User: Which surface of MprA, a response regulator from Pirellulaceae, does this minibinder cover?

Target: MTPRLLISDDDQALRQSLAEAMERIGFEVILAADGQEAFEVLAVTPVHLALVDVHMPRLSGLQLIERLRESQLQLPCILMSAALDESIRHEAAAMRVFRIIGKPFRLAEIAKTVQLGLAEHYGWAG

Starting binder: PLAEIAKDPERRRFLISVFTHLRKVTLEELNRPDRDPGGDEEYYEALADVYRSLHAMIMEAKAAE

Predicted structure:
Amino acid sequence: MTPRLLISDDDQALRQSLAEAMERIGFEVILAADGQEAFEVLAVTPVHLALVDVHMPRLSGLQLIERLRESQLQLPCILMSAALDESIRHEAAAMRVFRIIGKPFRLAEIAKTVQLGLAEHYGWAG
Amino acid sequence: PLAEIAKDPERRRFLISVFTHLRKVTLEELNRPDRDPGGDEEYYEALADVYRSLHAMIMEAKAAE
């Protein structure tokens, strides 16, 4: 069964290279260039997990996840951030974000984190 | 935490199906005949780590049966 990911990041080069890397290890990838596009895509395209940059135009990654939770969508989400602080960590916990990964990251790190997110949400979900 | 995942047979089968698919595709990428041997050593090392992680998760899920 092919798992489907959303990758939402306004950095086109990173978005494209991450999509290619994840596709090479067996994922189907859906792309969004900002938080508003990501929200619109998720309304019509089911995915198993979302990789979301914290800092995006229109809607930040945290604002996107907040809107998803308000819409009763319990999609597992991983935040990607070049700068982490306690405010971001606190908000992410409140929104039930699975993990936060610091940029830059290695393929093995992001792939392992995605695998764990899938295991936690779909392995135990009824 | 992964040792506790597979208590439900339906969920265990879903994870095994997904991770078996990912393991297969990762192994195919590791074994590409047109692989650039000198240029991407770090990338192939990362793929090998991904493969090993997937294998371990599959074995752990199967052991919970």

Advisor: It covers two adjoining patches. The binder's second helix runs across the target's N-terminus, the helix end and loop from Arg24 to Phe27, and the C-terminal region. Its third helix lies along the target's last helix, from Leu107 to Leu116. All structures and binding effects here are computed, and none is measured. Each mutant is compared with the parent, the best design up to that point.

User: What happens with Phe19Tyr and Val50Ile together?

Advisor: This mutant ranks better and becomes the parent. In the second helix, Phe19 touches the target's Gln115, Leu118 and Ala119, whereas Tyr19 concentrates on Gln115 and hydrogen-bonds to its backbone. In the third helix, Val50 reaches only the target's Ala111, while the larger isoleucine also meets Leu107 and Ala108. The binder's Asp49 gains a salt bridge with the target's Lys112 too. Both the new hydrogen bonding and the fuller nonpolar contact may help, but this mutant cannot separate them.

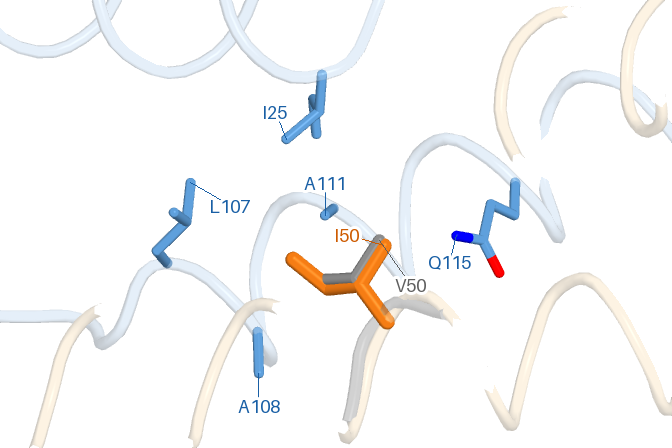
Val50Ile, with the old side chain in gray, the new one in orange, and target residues including Leu107, Ala108 and Ala111 in blue. In every panel, a dashed line is a polar contact in that particular model; a bond that most other predictions lack is treated as absent in the text.

User: How about Arg11Thr with Tyr19Phe?

Advisor: The pair ranks far worse. Arg11, early in the second helix, lies along the target's tail from Tyr122 to Ala125 and hydrogen-bonds to the Tyr122 backbone. The short threonine merely touches Tyr122. Phe19 gives up the hydrogen bond to the target's Gln115 and rests against Leu118 and Ala119. Either loss could be responsible.

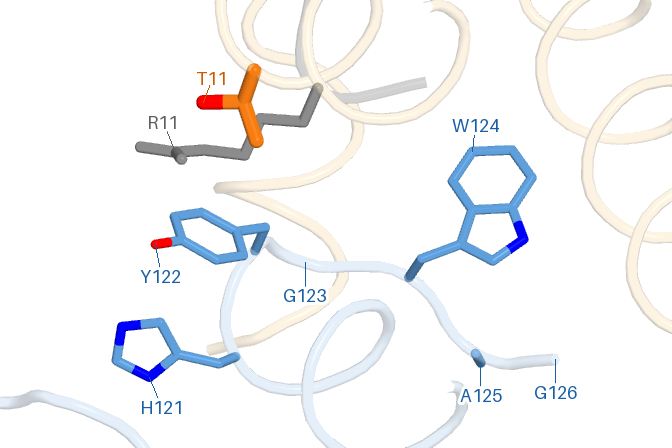
Arg11Thr beside the target's tail, His121 to Gly126.

User: What does Leu54Val do?

Advisor: It ranks far worse, and the prediction no longer places the binder reliably. Leu54, in the third helix, leans on the target's Gln115. Valine is shorter and less suited to a helix, so it may lose that contact or weaken the binder's fold.

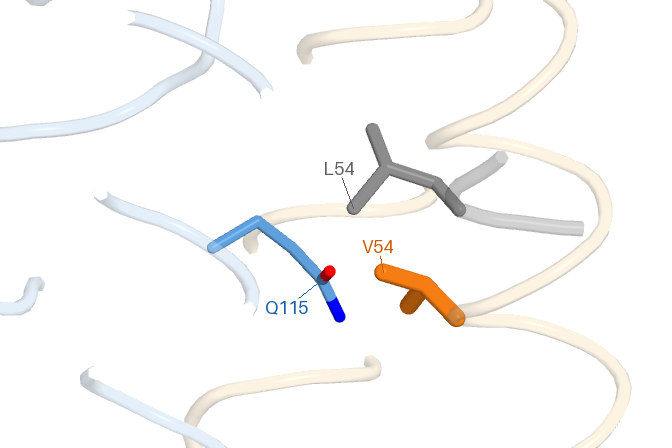
Leu54Val next to the target's Gln115.

User: And Leu2Ala combined with Val18Trp?

Advisor: That mutant ranks far worse, with no dependable binding arrangement. Leu2, in the first helix, only grazes the target's Ala119, while Val18, in the second, sits against Met1 and Pro3. Tryptophan could crowd that spot, and alanine could remove support within the binder. Neither edit is isolated here.

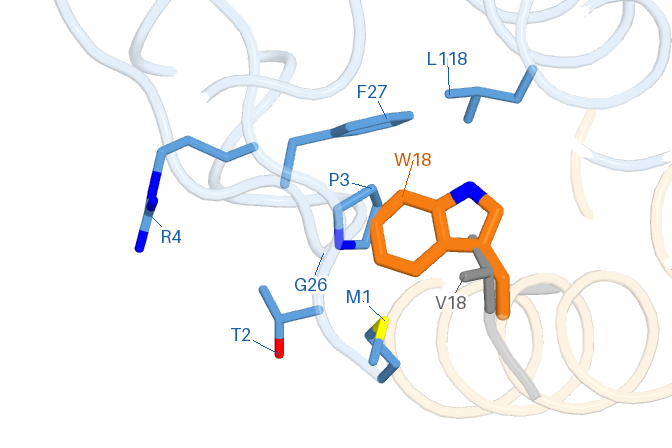
Val18Trp overlaid on the parent's pose, near the target's Met1, Pro3, Phe27 and Leu118.

User: Where does Leu22Gln land?

Advisor: It ranks far worse than the parent. Leu22, midway along the second helix, nestles against the target's Pro3, Gly26 and Phe27, while the glutamine version has no trustworthy placement. A polar amide is probably a poor match for this largely nonpolar patch.

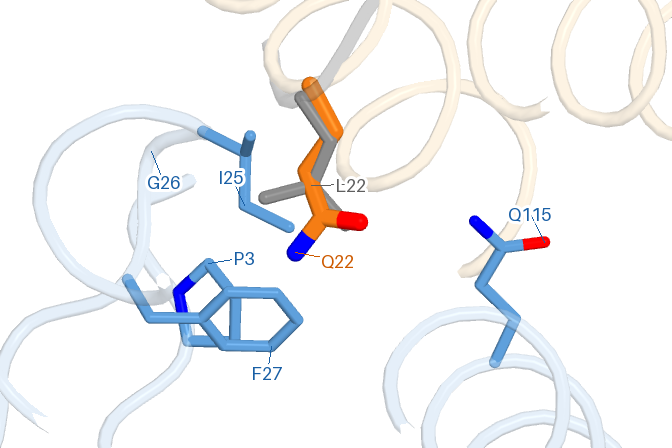
Leu22Gln overlaid on the parent's pose, with the target's Pro3, Ile25, Gly26 and Phe27.

User: What about Glu29Asn?

Advisor: This one ranks worse. Glu29, late in the second helix, rests against the target's Arg24. Asparagine keeps that contact and adds a hydrogen bond to the Arg24 backbone, but removes a negative charge beside a positive one. The binder's Asp49 also loses its contact with the target's Ala108 and its salt bridge with Lys112. Those losses may outweigh the added bond.

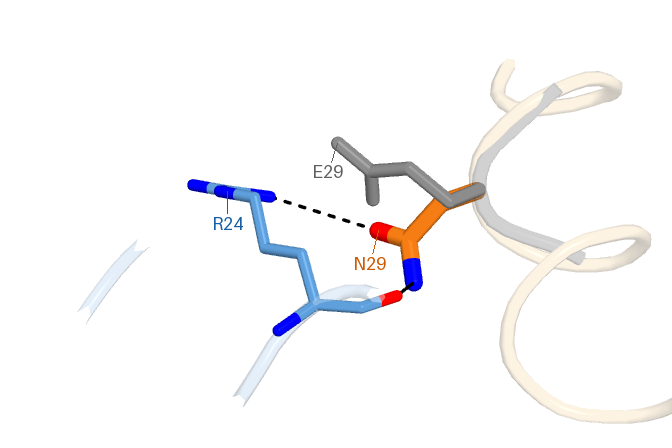
Glu29Asn beside the target's Arg24.

User: How does Leu15His fare?

Advisor: It ranks far worse, and its position on the target becomes uncertain. Leu15, in the second helix, contacts the target's Ala119 and Gly123. These small residues offer a close, mostly nonpolar surface that a flat, polar ring may fit badly.

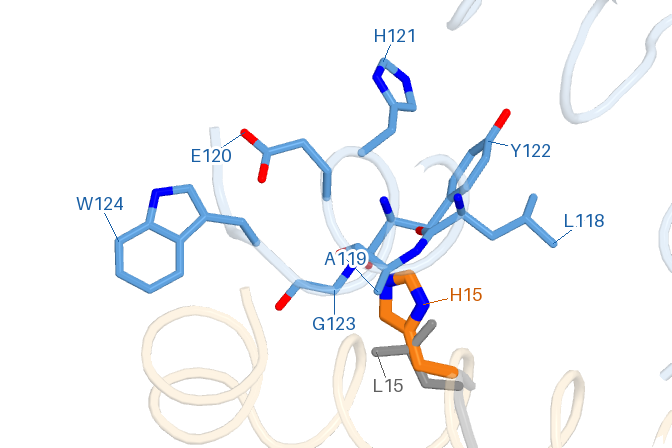
Leu15His overlaid on the parent's pose, alongside target residues Leu118 to Trp124.

User: What is the result for Leu22Glu?

Advisor: The mutant ranks far worse and yields no convincing complex. Leucine's contacts with the target's Pro3, Gly26 and Phe27 would have to be made by a charged side chain. Shielding a carboxylate from water without a partner is costly, which fits the glutamine result.

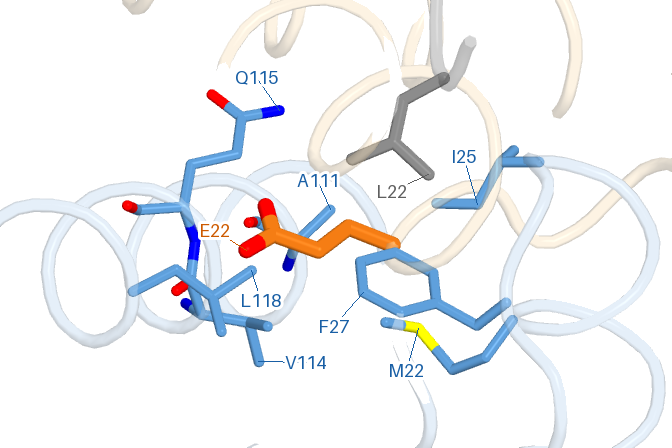
Leu22Glu overlaid on the parent's pose, among target residues including Ile25, Phe27, Val114 and Leu118.

User: And Phe14Leu?

Advisor: Leucine here ranks far worse, leaving the binding mode unresolved. Phe14, in the second helix, touches both Met1 and Tyr122, from opposite ends of the target's chain. Leucine is still hydrophobic, but may lack the reach and flat face to span them.

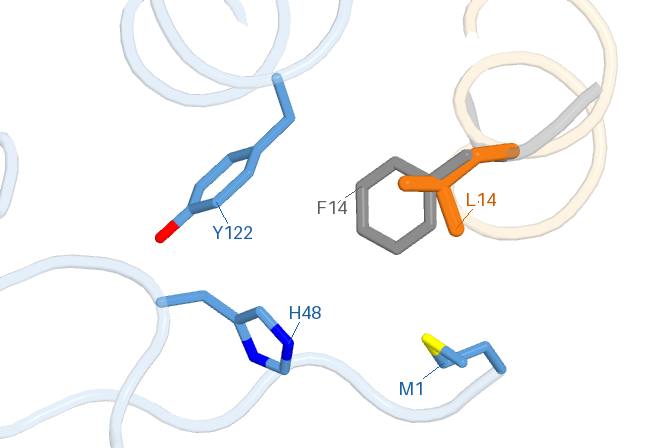
Phe14Leu overlaid on the parent's pose, with the target's Met1, His48 and Tyr122.

User: What comes of Asp49Glu?

Advisor: It ranks better, so Glu49 is carried forward. Asp49, in the third helix, touches the target's Ala108 and forms a salt bridge with Lys112. Glutamate keeps both and also pairs with the target's Arg106, although the binder's Ile5 loses contact with Trp124. The longer side chain plausibly reaches the basic residues more easily, and glutamate is generally more at home in a helix.

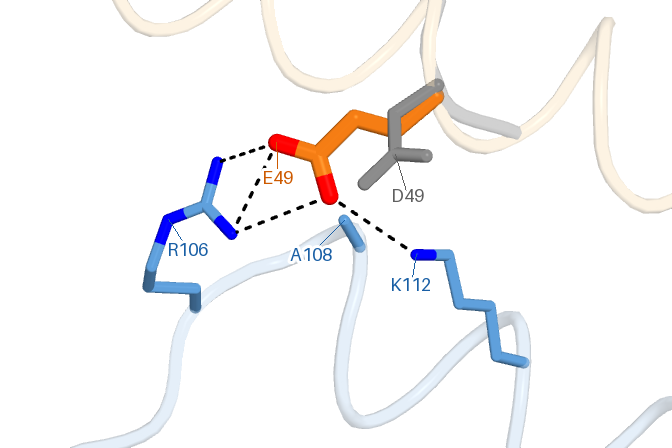
Asp49Glu with the target's Arg106, Ala108 and Lys112.

User: What about Glu4Asp plus Tyr19Arg?

Advisor: Together they rank far worse, and no reliable pose emerges. In the parent, Glu4 of the first helix touches the target's Trp124, and Tyr19 hydrogen-bonds to the backbone of its Gln115. Aspartate shortens the first side chain, while arginine replaces a ring with a flexible, charged group beside uncharged target residues. The blame cannot be assigned to just one.

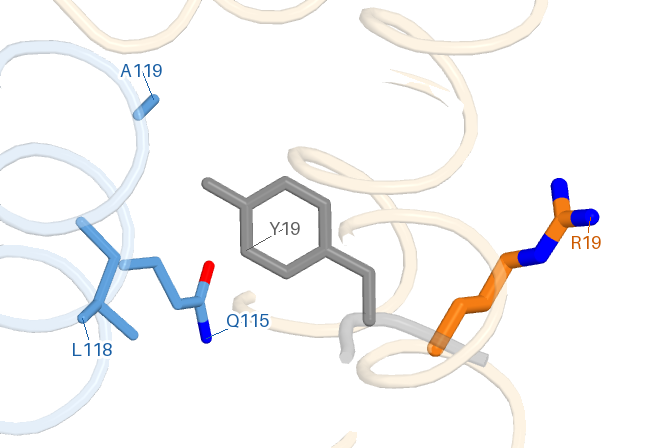
Tyr19Arg overlaid on the parent's pose, near the target's Gln115, Leu118 and Ala119.

User: How does Ile50Val compare?

Advisor: Going back to valine ranks worse. In this parent, Ile50 touches the target's Ile25, Leu107, Ala108 and Ala111, whereas valine keeps only Ala111. This isolates one of the edits in the first mutant and supports a contribution from isoleucine, probably by filling the nonpolar space more fully.

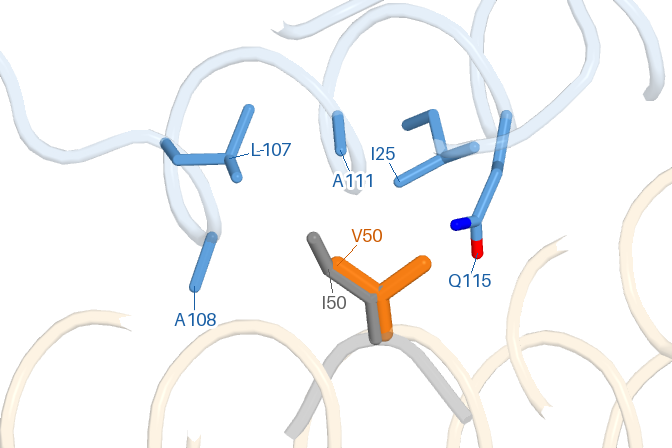
Ile50Val facing the target's Ile25, Leu107, Ala108 and Ala111.

User: What does Leu22Val give?

Advisor: A mutant that ranks far worse. Valine still touches the target's Pro3 and Phe27 but misses Gly26, and the binder's Ser53 loses contact with the target's Lys112. Taken with the glutamine and glutamate results, this suggests that the site needs leucine's length and shape as well as its nonpolar character.

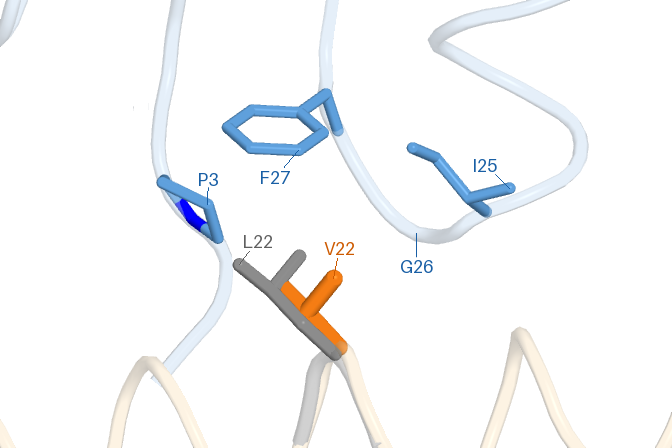
Leu22Val against the target's Pro3, Ile25, Gly26 and Phe27.

User: And Leu15Ala?

Advisor: It ranks far worse, and the binder shifts on the target. Leucine rests on the target's Ala119, while alanine only brushes Tyr122, Gly123 and Trp124. The binder's Tyr19 leaves Gln115 for Leu118 and Gly123, and its Glu49 loses the salt bridge to Arg106. Leu15 therefore seems to help seat the whole helix.

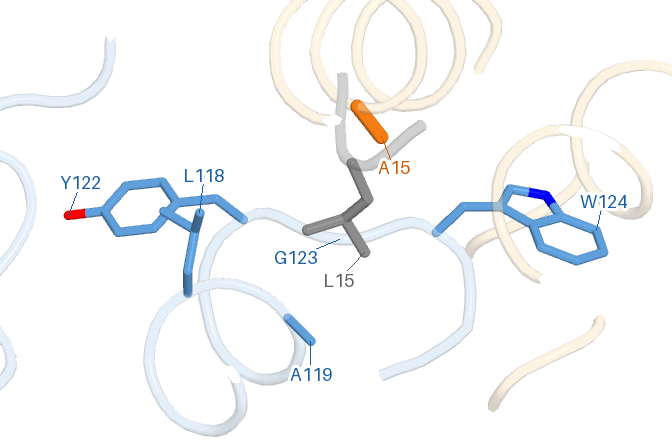
Leu15Ala near the target's Leu118, Ala119, Tyr122, Gly123 and Trp124.

User: What happens with Ser17Trp?

Advisor: The mutant ranks far worse and cannot be placed with confidence. Ser17, in the second helix, hydrogen-bonds to the backbone of the target's Met1 through both its side chain and its own backbone. Tryptophan removes the hydroxyl, and its bulk may prevent such a close approach.

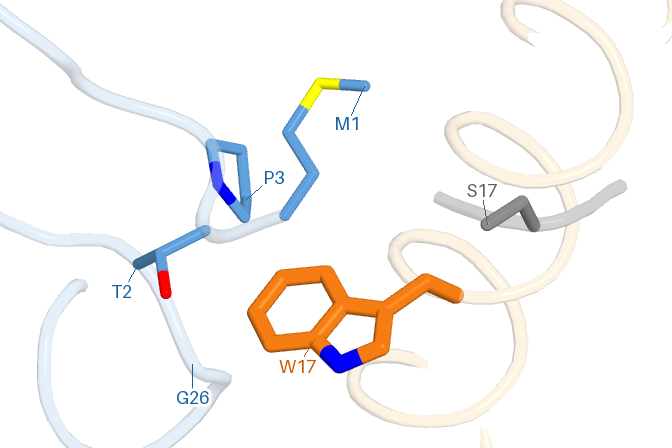
Ser17Trp overlaid on the parent's pose, by the target's Met1, Thr2, Pro3 and Gly26.

User: How does Leu15Phe do?

Advisor: Phenylalanine ranks far worse. Like leucine, it touches the target's Ala119, but the binder's Arg11 and Phe14 stop resting on Tyr122, and its Ser17 loses a hydrogen bond to the target's Met1. The larger ring may nudge the helix away. Since histidine and alanine also fare poorly, the position appears to need a particular size and shape.

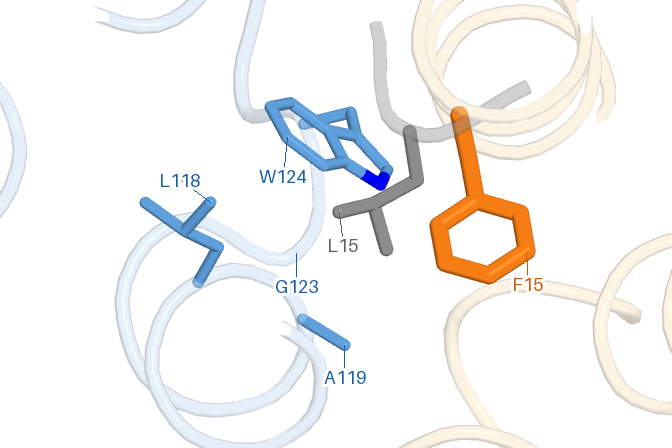
Leu15Phe with the target's Leu118, Ala119, Gly123 and Trp124.

User: What about His21Thr?

Advisor: That ranks far worse, with no well-defined complex. His21, in the second helix, lies against the target's Met1, Thr2 and Gly26 and hydrogen-bonds to the Gly26 backbone. Threonine can form hydrogen bonds too, but is probably too short to link the N-terminus with that loop.

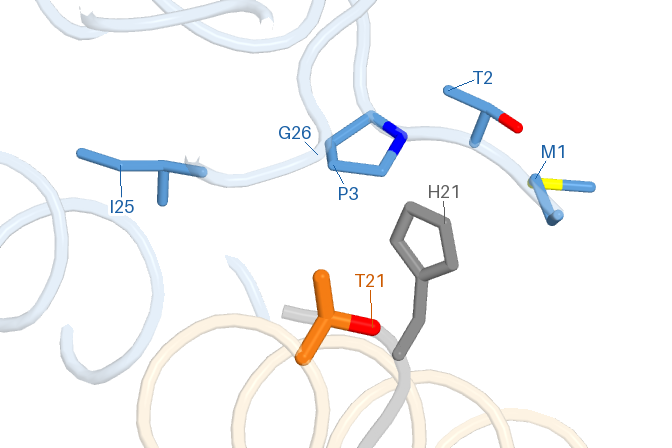
His21Thr overlaid on the parent's pose, with the target's Met1, Thr2, Pro3, Ile25 and Gly26.

User: And Ala61Leu?

Advisor: It ranks better and is kept. Neither alanine nor leucine at this position, late in the third helix, makes a consistent contact with the target. Elsewhere, the binder's Ile50 loses touch with the target's Ile25, and its Met57 with Leu116. The contacts do not explain the gain, though leucine might improve packing within the binder.

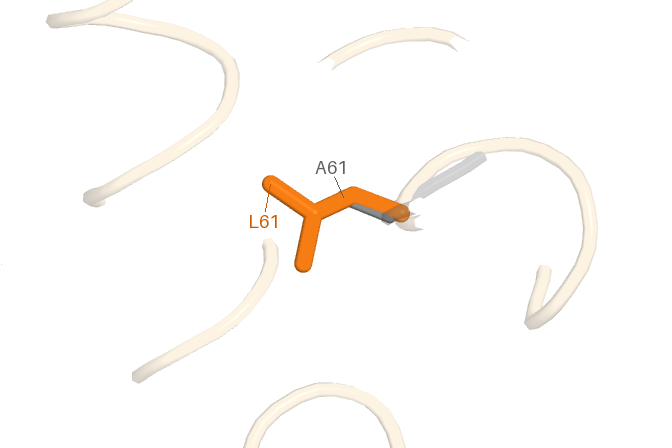
Ala61Leu, with no target residue close enough to be drawn.

User: Which design comes out best overall?

Advisor: The one carrying Phe19Tyr, Val50Ile, Asp49Glu and Ala61Leu. It ranks far better than the starting binder, and its interface is predicted with confidence, though whether it really binds is unknown.

Final binder: PLAEIAKDPERRRFLISVYTHLRKVTLEELNRPDRDPGGDEEYYEALAEIYRSLHAMIMELKAAE

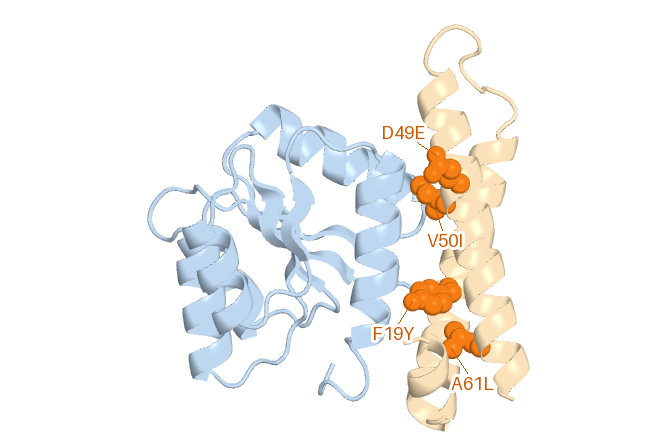
The whole final complex, with the target in pale blue, the binder in pale orange, and side chains that differ from the start as orange spheres.

User: So what does this target want from a binder?

Advisor: The predictions favor a closely fitted second helix. They call for leucine at binder position 22, against the target's Pro3, Gly26 and Phe27, and at 15, against Ala119. Around the target's N-terminus, they favor an aromatic ring at 14, a small hydrogen-bonding serine at 17, and histidine at 21 to reach the Gly26 backbone. The binder's Arg11, Val18 and Tyr19 are reasonable to keep, although each is only changed alongside another edit.

On the third helix, they favor isoleucine at 50 to cover the target's Leu107, Ala108 and Ala111, and leucine at 54 against Gln115. Glutamates suit the basic edges, at 29 near the target's Arg24 and at 49 near Lys112. The salt bridge from Glu49 to Arg106 is absent in the final model, so it is less certain. Leucine at 61 is favored without any direct contact.

The predictions argue against polar or charged side chains at 22, rings or alanine at 15, great bulk at 17, and shorter side chains at 14, 21, 22, 50 or 54. On this surface, even swapping one hydrophobic residue for another can be costly to predicted binding.